Side chains of a nanobody on the basic strand surface of an RNA 2',3'-cyclic phosphodiesterase

An arginine in the middle of a strand-rich surface is the most distinctive residue of the site described here. It belongs to an RNA 2',3'-cyclic phosphodiesterase from a Candidatus Aminicenantes bacterium, and other basic residues and a few exposed hydrophobic ones surround it. The binder was a nanobody. Its structures and its binding outcomes alike were calculated, and nothing was measured.

Target sequence: MRTFVAIDLNPEIKASLSSLVRSLRQTKAEVKWVGEPSFHLTLKFLGEIAAKDLEPIVSAMEAEARKSAPFYLECRSTGYFPEKGSPRVIWAGVVPSPELMDLKRRLEIAFEKLGFPREARDFHPHLTLGRVKSSRHLETVLRLLKQYEDKSFGQMEVKALTLFESILRPEGAEYRVIKEVKLG
Starting nanobody: QVQLQESGGGLVQAGGSLRLSCATSTHLDDDWSVAWFRQAPGKEREFVAVLTFSNGNTDYANSVKNRFTISRDNAKNTVYLQMNSLKPEDTAVYYCAAAYDEDDYMNEGFIDNWGQGTQVTVSS

Predicted complex (target, then binder):
């Protein structure tokens, strides 16, 4: 099964992001927009795992989660990747608080000990809103995104980490909760 | 948009080998991943292998580990799938796909960047 560790967002933030996506859809840009249930902040991709690997993974999640007190996460601003060249990913930002960045770092180390390679790129916490398929009407999307540059989409207290399975369907990925692990 | 073309499929006896090629229309920099998926008749599409360009990491479906190897030739804009010790259950249409941003193959990134597929048939 293909799996990843993420922070699931509360309904209020998901509703705020969905409202933004509805406005962006009106541009008629050729973008595959993310649906509301799929909004999350990914912390670690584990890739393909066997059922026997699940307990060690959950135990590592529990150990690192216990070292973090619940903390606040803010979803704020918008952007796109790459910043130079043709945009391919449209996103809403997540403020890189010290608590979030420390948790990410500790998870990388813990999963490396289980055989999952460390991510080489710097962590840029973000929530994917959509993936660009062509440049049609894309300039209108980028202009709208700039209006949200200082916008907060909400805050939440992070109390848990979630292990998700990603199931690839013809119409898109389906995410299924395997385990939720509480912060300490 | 990146265009992908698979080749190298065909008919092979069980225990044999094939090498599939995925040619991309343009150079893919280190922000990309390329994966292979397969779909047998009446079955859902399944992950086979992925190569992450930023760090060279590979990952494989459990059913193909130690038999299949994904690699690239950056000079030729081509990703390969070397398939050894082939079994009748490997019979499928094989698709290559590309995703911008490593986490996209988890989040539907591969869905919009597929090739047309190449048939692999393994006879017993």

Residues are numbered sequentially along each chain, not by an antibody scheme. The arginine is the target's R131. Around it lie the target's R2, R88, R121 and K133, with F45 and L168 among the hydrophobic neighbours. In the starting design, the binder's CDR3 covered most of this surface. Its D104 formed a salt bridge with R131, its D101 one with R121, and its Y100 sat against F81, P82 and R88. From CDR2, the binder's D59 formed a salt bridge with R2 and a hydrogen bond to the backbone of E48.

Trial 1 combined two CDR3 mutations, D103->E and E108->L. Carrying them, the binder was predicted to form a stronger interaction with the target than the starting design did, and it became the current lead. D103 had only rested on the target's F45. E103 kept that contact and added a hydrogen bond to T128 and a salt bridge with R131. E108 had made no steady contact, whereas L108 settled against R2 and L168. The longer acidic side chain probably suited R131, though the two changes were not separated.

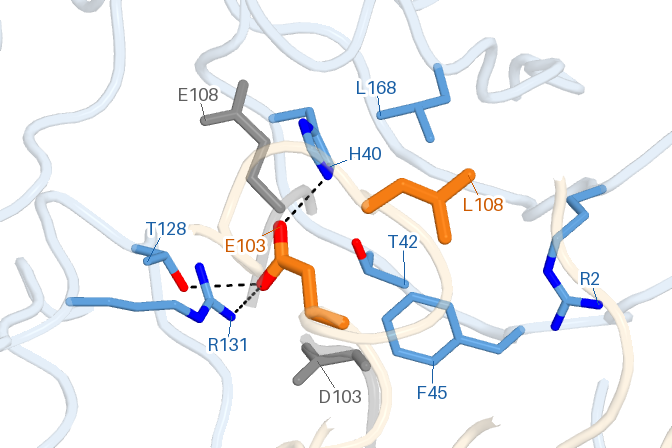
Close-up of D103->E and E108->L, with the old side chains gray, the new ones orange and target residues, including F45, T128, R131 and L168, blue. Here and below, any dashes link polar atoms that lie close in one sampled model; the text goes by what most predictions agree on, which may be fewer bonds.

Trial 2 paired W32->F in CDR1 with Y100->R in CDR3. Put simply, the mutations were predicted to make the binder stick to the target far less tightly, and the current lead stayed in place. In that lead, the binder's W32 lay against the target's R88, and Y100 against P82 and R88. The variant had no reliably predicted placement, so its contacts could not be compared. One likely difficulty was the positive charge of R100, introduced where the target already presented R88.

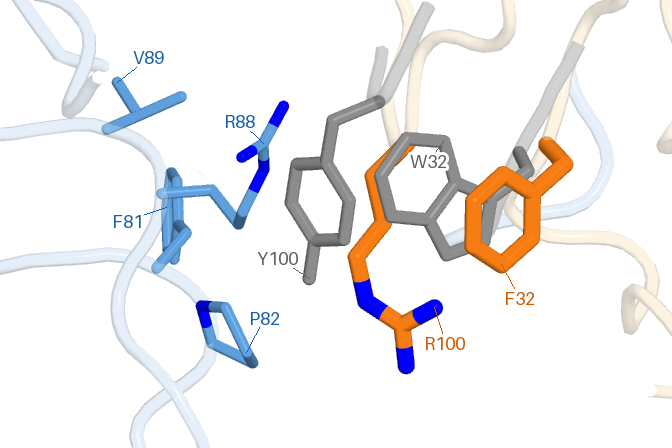
Close-up of W32->F and Y100->R, with the target's F81, P82, R88 and V89.

Trial 3 brought together D104->A, N107->T and F110->L, all in CDR3. A quick pass suggested that they helped: binding was predicted to be better, and the variant became the current lead. A104 gave up the salt bridge with the target's R131 but still touched it. T107 kept the hydrogen bond and the packing that N107 had made with Y175, and added contacts with F4 and F45 and a backbone hydrogen bond to S166. L110 kept the contacts of F110 with K32, V34 and R131 and reached G130 as well. Threonine's mix of methyl and hydroxyl groups may have suited this partly hydrophobic pocket, but the gain belonged to all three mutations together.

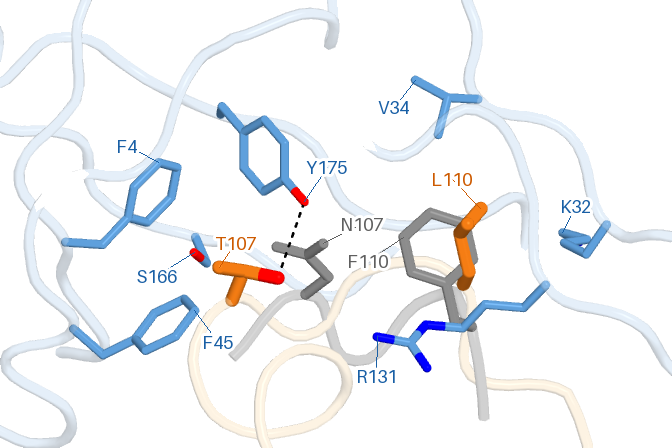
Close-up of N107->T and F110->L, with target residues including F4, V34, F45, R131, S166 and Y175.

Trial 4 placed Y100->R beside E102->Y in CDR3. For this pair, the model expected binding to fall sharply, and the current lead was kept. Y100 had packed against the target's F81, P82 and R88 while its backbone hydrogen-bonded to R131. R100 kept only the contact with R88, now with two positive charges close together. Y102 exchanged an unfavorable closeness between E102 and the target's E119 for a hydrogen bond to E119, but lost its contact with F45. The binder's W32 and A104 also lost their contacts with R88 and R131. Repulsion between like charges at R88 was a plausible cause, as it had been for the earlier arginine at this position.

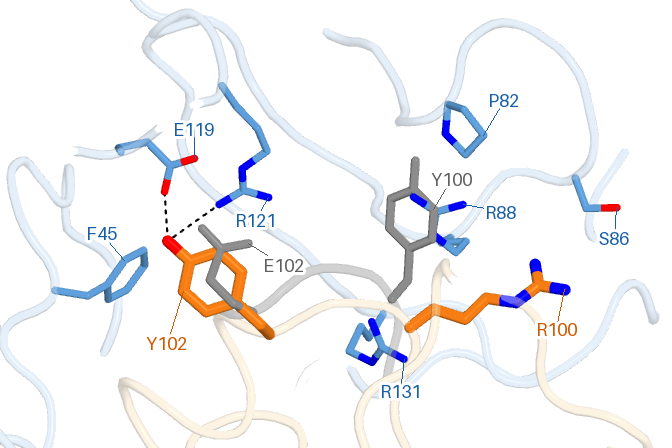
Close-up of Y100->R and E102->Y, with target residues including F45, P82, R88, E119 and R131.

Trial 5 consisted of A104->D and L110->F, which put the starting residues back at both CDR3 positions. The annotation for this binder was that it was predicted to bind the target worse, so neither mutation was carried forward. D104 regained its salt bridge with the target's R131. F110 still met V34 and R131 and gained T128, but no longer touched K32 or G130. The contacts did not clearly explain the loss, since some were gained as others disappeared. They did show that recovering one salt bridge was not enough to improve the prediction.

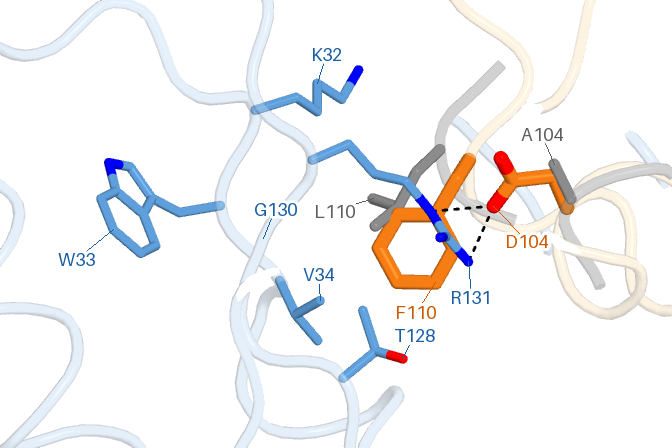
Close-up of A104->D and L110->F, with target residues including K32, V34, T128, G130 and R131.

Trial 6 made Y100->F and E103->L together in CDR3. Carrying them, the binder was predicted to form a far weaker interaction with the target than the current lead, which therefore stayed. F100 kept Y100's packing on F81, P82 and R88 and added V89, but the backbone hydrogen bond to R131 was gone. L103 still touched R131, yet lost the salt bridge with it, the hydrogen bond to T128 and the contact with F45. Leucine has no charge to offer an arginine, which probably contributed to the fall.

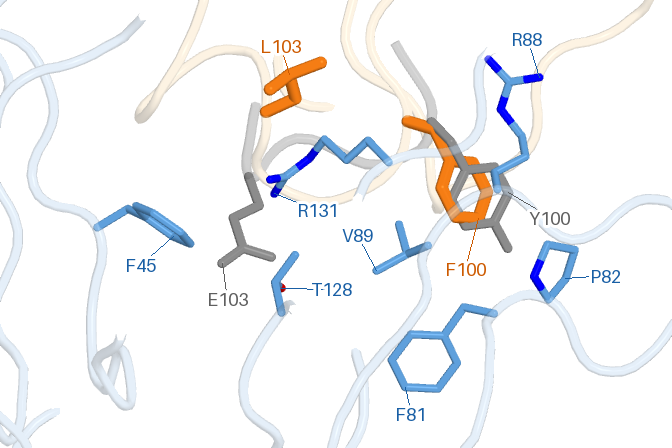
Close-up of Y100->F and E103->L, with target residues including F45, F81, P82, R88, T128 and R131.

Trial 7 tested Y100->M with Y105->W, again in CDR3. Put simply, the pair was predicted to make the binder hold the target far less tightly, and the current lead did not change. M100 remained on the target's P82 and R88 but lost F81 and the backbone hydrogen bond to R131. W105 made no steady contact, where the backbone of Y105 had hydrogen-bonded to R2. Nearby, the binder's E103 gave up its salt bridge with R131 for a hydrogen bond to T42. Methionine lacks the aromatic ring of tyrosine, which may have weakened the contact with F81 and P82.

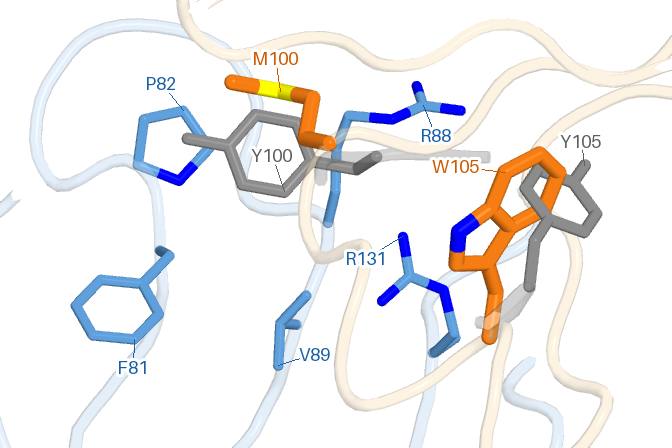
Close-up of Y100->M and Y105->W, with the target's F81, P82, R88, V89 and R131.

Trial 8 joined S54->G in CDR2 to Y105->K and M106->R in CDR3. A quick pass suggested serious harm: predicted binding was far worse, and the current lead was retained. In that lead, S54 made only a fleeting contact with the target's R121, the backbone of Y105 hydrogen-bonded to R2, and M106 packed against F45. No dependable placement was predicted for the variant. Two added positive charges were probably a poor match for a surface already rich in arginine and lysine.

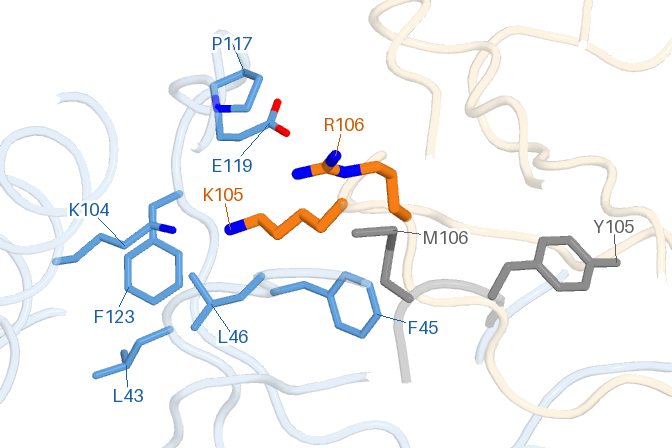
Close-up of Y105->K and M106->R, with target residues including L43, F45, K104, P117 and E119.

Trial 9 changed two neighbours in CDR3, Y105->F and M106->F. For this pair, the model expected binding to rise, and the variant became the current lead. The backbone of F105 kept the hydrogen bond to the target's R2, a contact that did not depend on tyrosine's hydroxyl. F106 stayed on F45, as M106 had, and also reached G47. The binder's L108 moved partly away from R2 and S166 and toward V34. An aromatic ring against the target's own phenylalanine was a reasonable explanation for some of the gain, though the mutations were not tested apart.

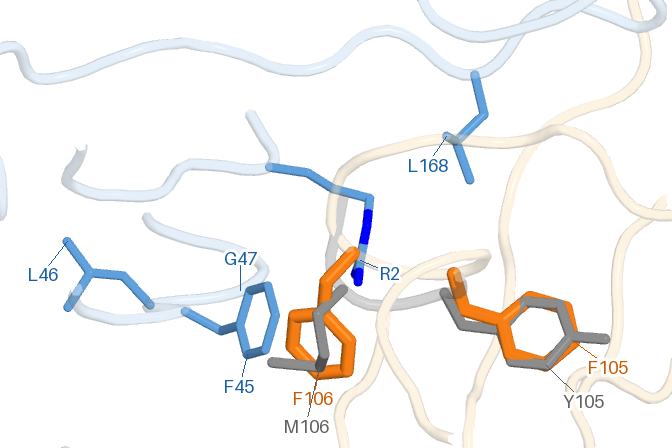
Close-up of Y105->F and M106->F, with the target's R2, F45, L46, G47 and L168.

Trial 10 set D101->E alongside F105->H in CDR3. The annotation for this binder was that it was predicted to bind the target far worse, and the current lead stood. D101 had formed a salt bridge with the target's R131, while E101 only brushed R121. H105 moved onto F45, and the backbone hydrogen bond to R2 was lost. The binder as a whole also shifted on the target. Because glutamate keeps the charge of aspartate, its extra length was a possible reason for the lost salt bridge.

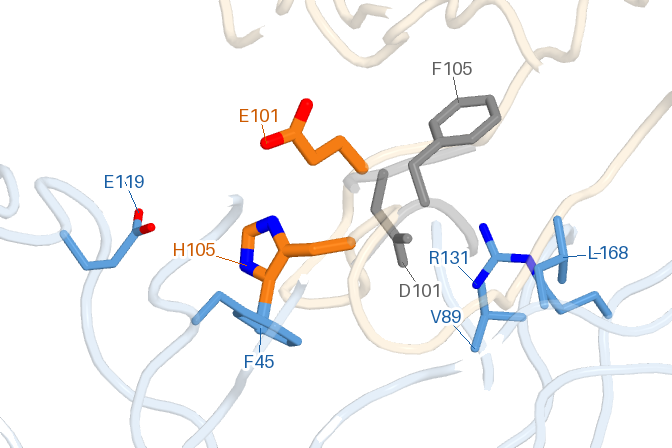
Close-up of D101->E and F105->H, with the target's F45, V89, E119, R131 and L168.

Trial 11 united S54->G and D59->N in CDR2 with A104->W in CDR3. Carrying them, the binder was predicted to form a far weaker interaction with the target than the current lead, and none was adopted. N59 still touched the target's G47, but the salt bridge of D59 with R2 and its hydrogen bond to the backbone of E48 were gone. G54 made no steady contact, and W104 stayed on R131 as A104 had. Elsewhere, the binder's D101 lost its salt bridge with R131. Asparagine is neutral and could not replace the charge pairing with R2, a likely part of the loss.

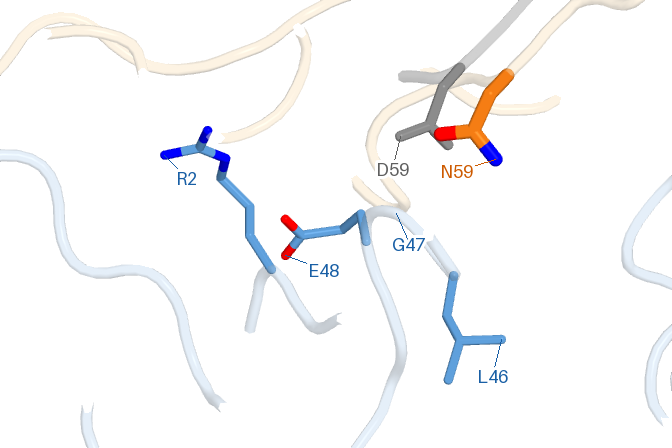
Close-up of D59->N, with the target's R2, L46, G47 and E48.

Trial 12 combined W32->Y in CDR1 with T52->V in CDR2. Put simply, the two were predicted to make the binder stick to the target more tightly, and the variant became the current lead. W32 had packed on the target's R88, and Y32 hydrogen-bonded to it instead. Neither T52 nor V52 made a steady contact, so the role of that mutation remained unexplained. The binder's L108 returned to R2 and S166 while giving up V34 and T128. Tyrosine's polar hydroxyl offered a plausible advantage beside an arginine.

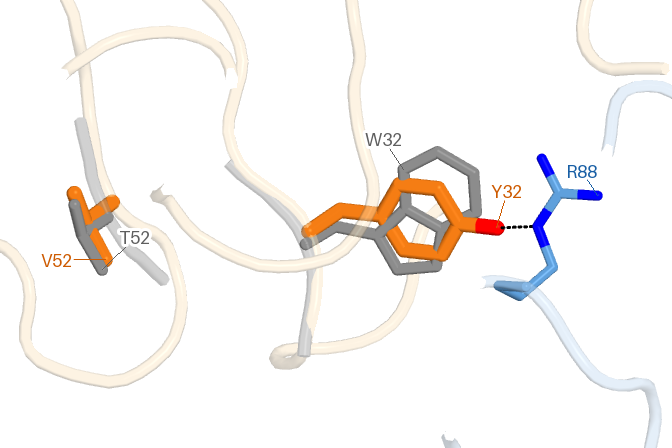
Close-up of W32->Y and T52->V, with the target's R88.

Trial 13 put Y100->F and L108->E together in CDR3. A quick pass suggested strong harm to predicted binding, and the current lead was kept. F100 preserved every listed contact of Y100, including the backbone hydrogen bond to R131. L108 had packed against the target's R2, S166, I167 and L168. E108 left all four for T128 and R131, forming a hydrogen bond with the first and a salt bridge with the second. A charged side chain was probably a poor substitute for leucine near I167 and L168, but a share of the loss from Y100->F could not be excluded.

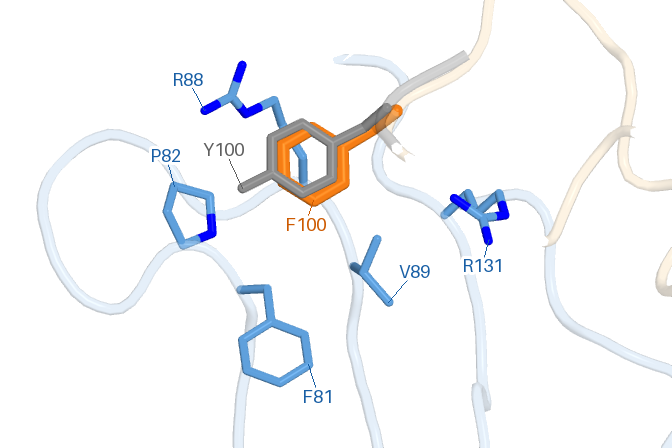
Close-up of Y100->F, with the target's F81, P82, R88, V89 and R131.

Trial 14 introduced isoleucine twice in CDR3, as D101->I and F105->I. For this pair, the model expected binding to fall by a large margin, and the current lead remained. There, D101 held its salt bridge with the target's R131, and the backbone of F105 its hydrogen bond to R2. The variant's placement was too uncertain to show which contacts survived. Isoleucine carries no charge, so I101 could not have restored the pairing with R131.

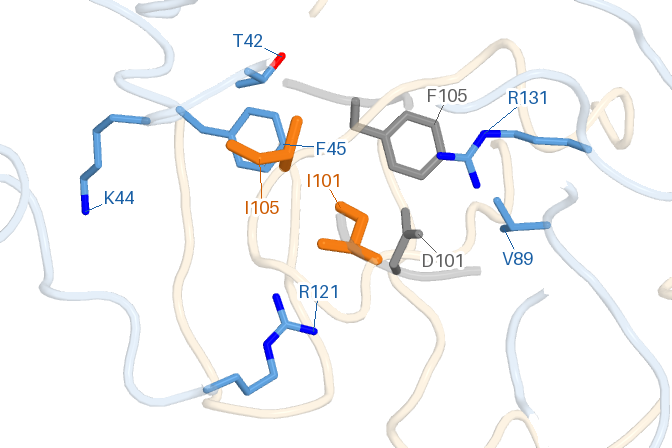
The D101->I and F105->I variant laid onto the earlier design's pose, with target residues including F45, V89, R121 and R131.

Trial 15 assembled F106->L, T107->W and I111->W in CDR3. The annotation for this binder was that it was predicted to bind the target far worse, so the current lead was unchanged. In that lead, F106 lay on the target's F45 and G47, T107 on F4, F45 and Y175, and I111 scarcely met K32. The variant could not be placed with any assurance. Tryptophan is much larger than threonine and may not have fitted among the residues around T107.

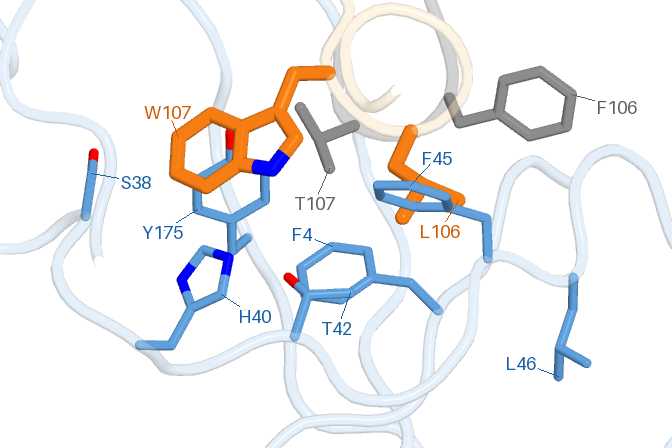
The F106->L and T107->W side chains laid onto the earlier design's pose, with target residues including F4, H40, F45 and Y175.

Trial 16 matched D59->F in CDR2 with T107->A in CDR3. Carrying them, the binder was predicted to form a far weaker interaction with the target than the current lead, which was retained. F59 packed on the target's G47 but lost the salt bridge with R2 and the hydrogen bond to the backbone of E48. A107 kept F4, F45 and both backbone hydrogen bonds, to S166 and Y175, losing only the packing on Y175. The missing negative charge opposite R2 was the clearer candidate for the loss, although the two effects were not isolated.

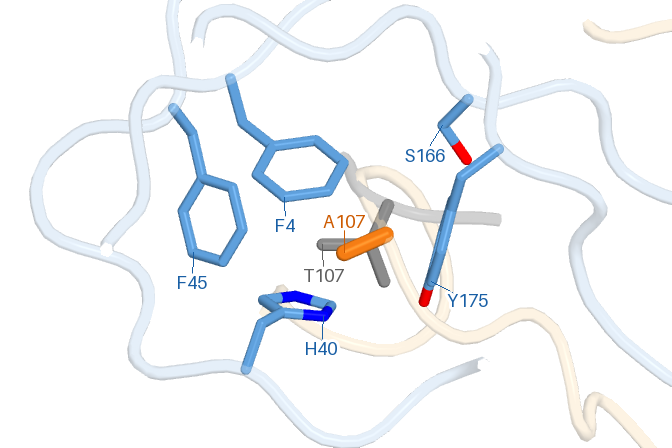
Close-up of T107->A, with the target's F4, H40, F45, S166 and Y175.

Trial 17 coupled D59->A in CDR2 with L110->V in CDR3. Put simply, the pair was predicted to make the binder stick to the target far less tightly, and the current lead stood. D59 again stood to lose its salt bridge with the target's R2, and L110 had been packing against K32, V34, G130 and R131. No trustworthy placement emerged for the variant. Alanine is uncharged and small, so it could not have replaced aspartate's pairing with R2.

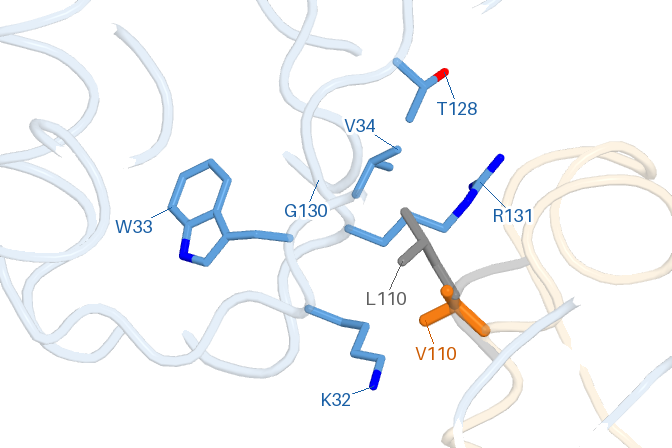
Close-up of L110->V, with target residues including K32, V34, T128, G130 and R131.

The overall best was therefore the design from trial 12, predicted to bind far better than the starting nanobody. It carried nine mutations: W32->Y, T52->V, D103->E, D104->A, Y105->F, M106->F, N107->T, E108->L and F110->L.

Best design: QVQLQESGGGLVQAGGSLRLSCATSTHLDDDYSVAWFRQAPGKEREFVAVLVFSNGNTDYANSVKNRFTISRDNAKNTVYLQMNSLKPEDTAVYYCAAAYDEEAFFTLGLIDNWGQGTQVTVSS

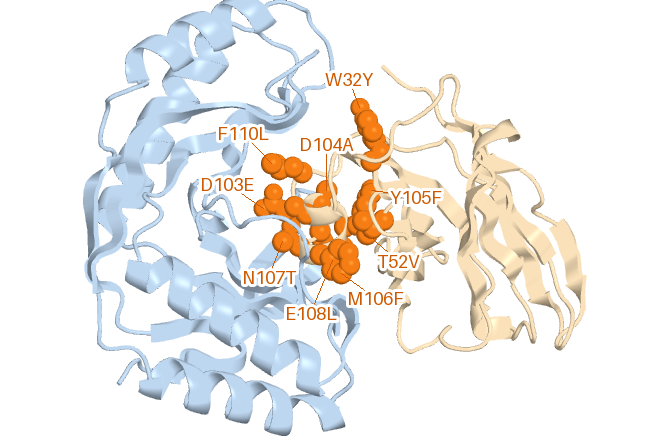
The whole final complex, with the target pale blue, the binder pale orange and the side chains that differ from the start shown as orange spheres.

The predictions favored a binder that met this basic surface with a few well-placed acids and filled the spaces between them with hydrophobic side chains. Every trial changed at least two residues, so these lessons describe patterns, not isolated effects. Aspartate was favored at 59, facing R2 and the backbone of E48, since asparagine, phenylalanine and alanine all accompanied large predicted losses. Aspartate was likewise favored at 101, and glutamate at 103, both pairing with R131. An acid at 104 appeared unnecessary once E103 was present, and alanine was the better-supported choice there.

Tyrosine was favored at 100, against F81, P82 and R88. Arginine, phenylalanine and methionine all came with large predicted losses, though phenylalanine's own part was unclear. Tyrosine also did well at 32, beside R88. Phenylalanine was favored at 105 and 106, the latter resting on F45, and leucine at 108 and 110, where the target offers I167 and L168 in one place and V34 in the other. Threonine suited 107, between F4, F45 and Y175, while tryptophan there came with a large predicted loss. The predictions advised most clearly against adding positive charge at 100, 105 or 106, against removing the acids opposite R2 and R131, and against placing a charge at 108.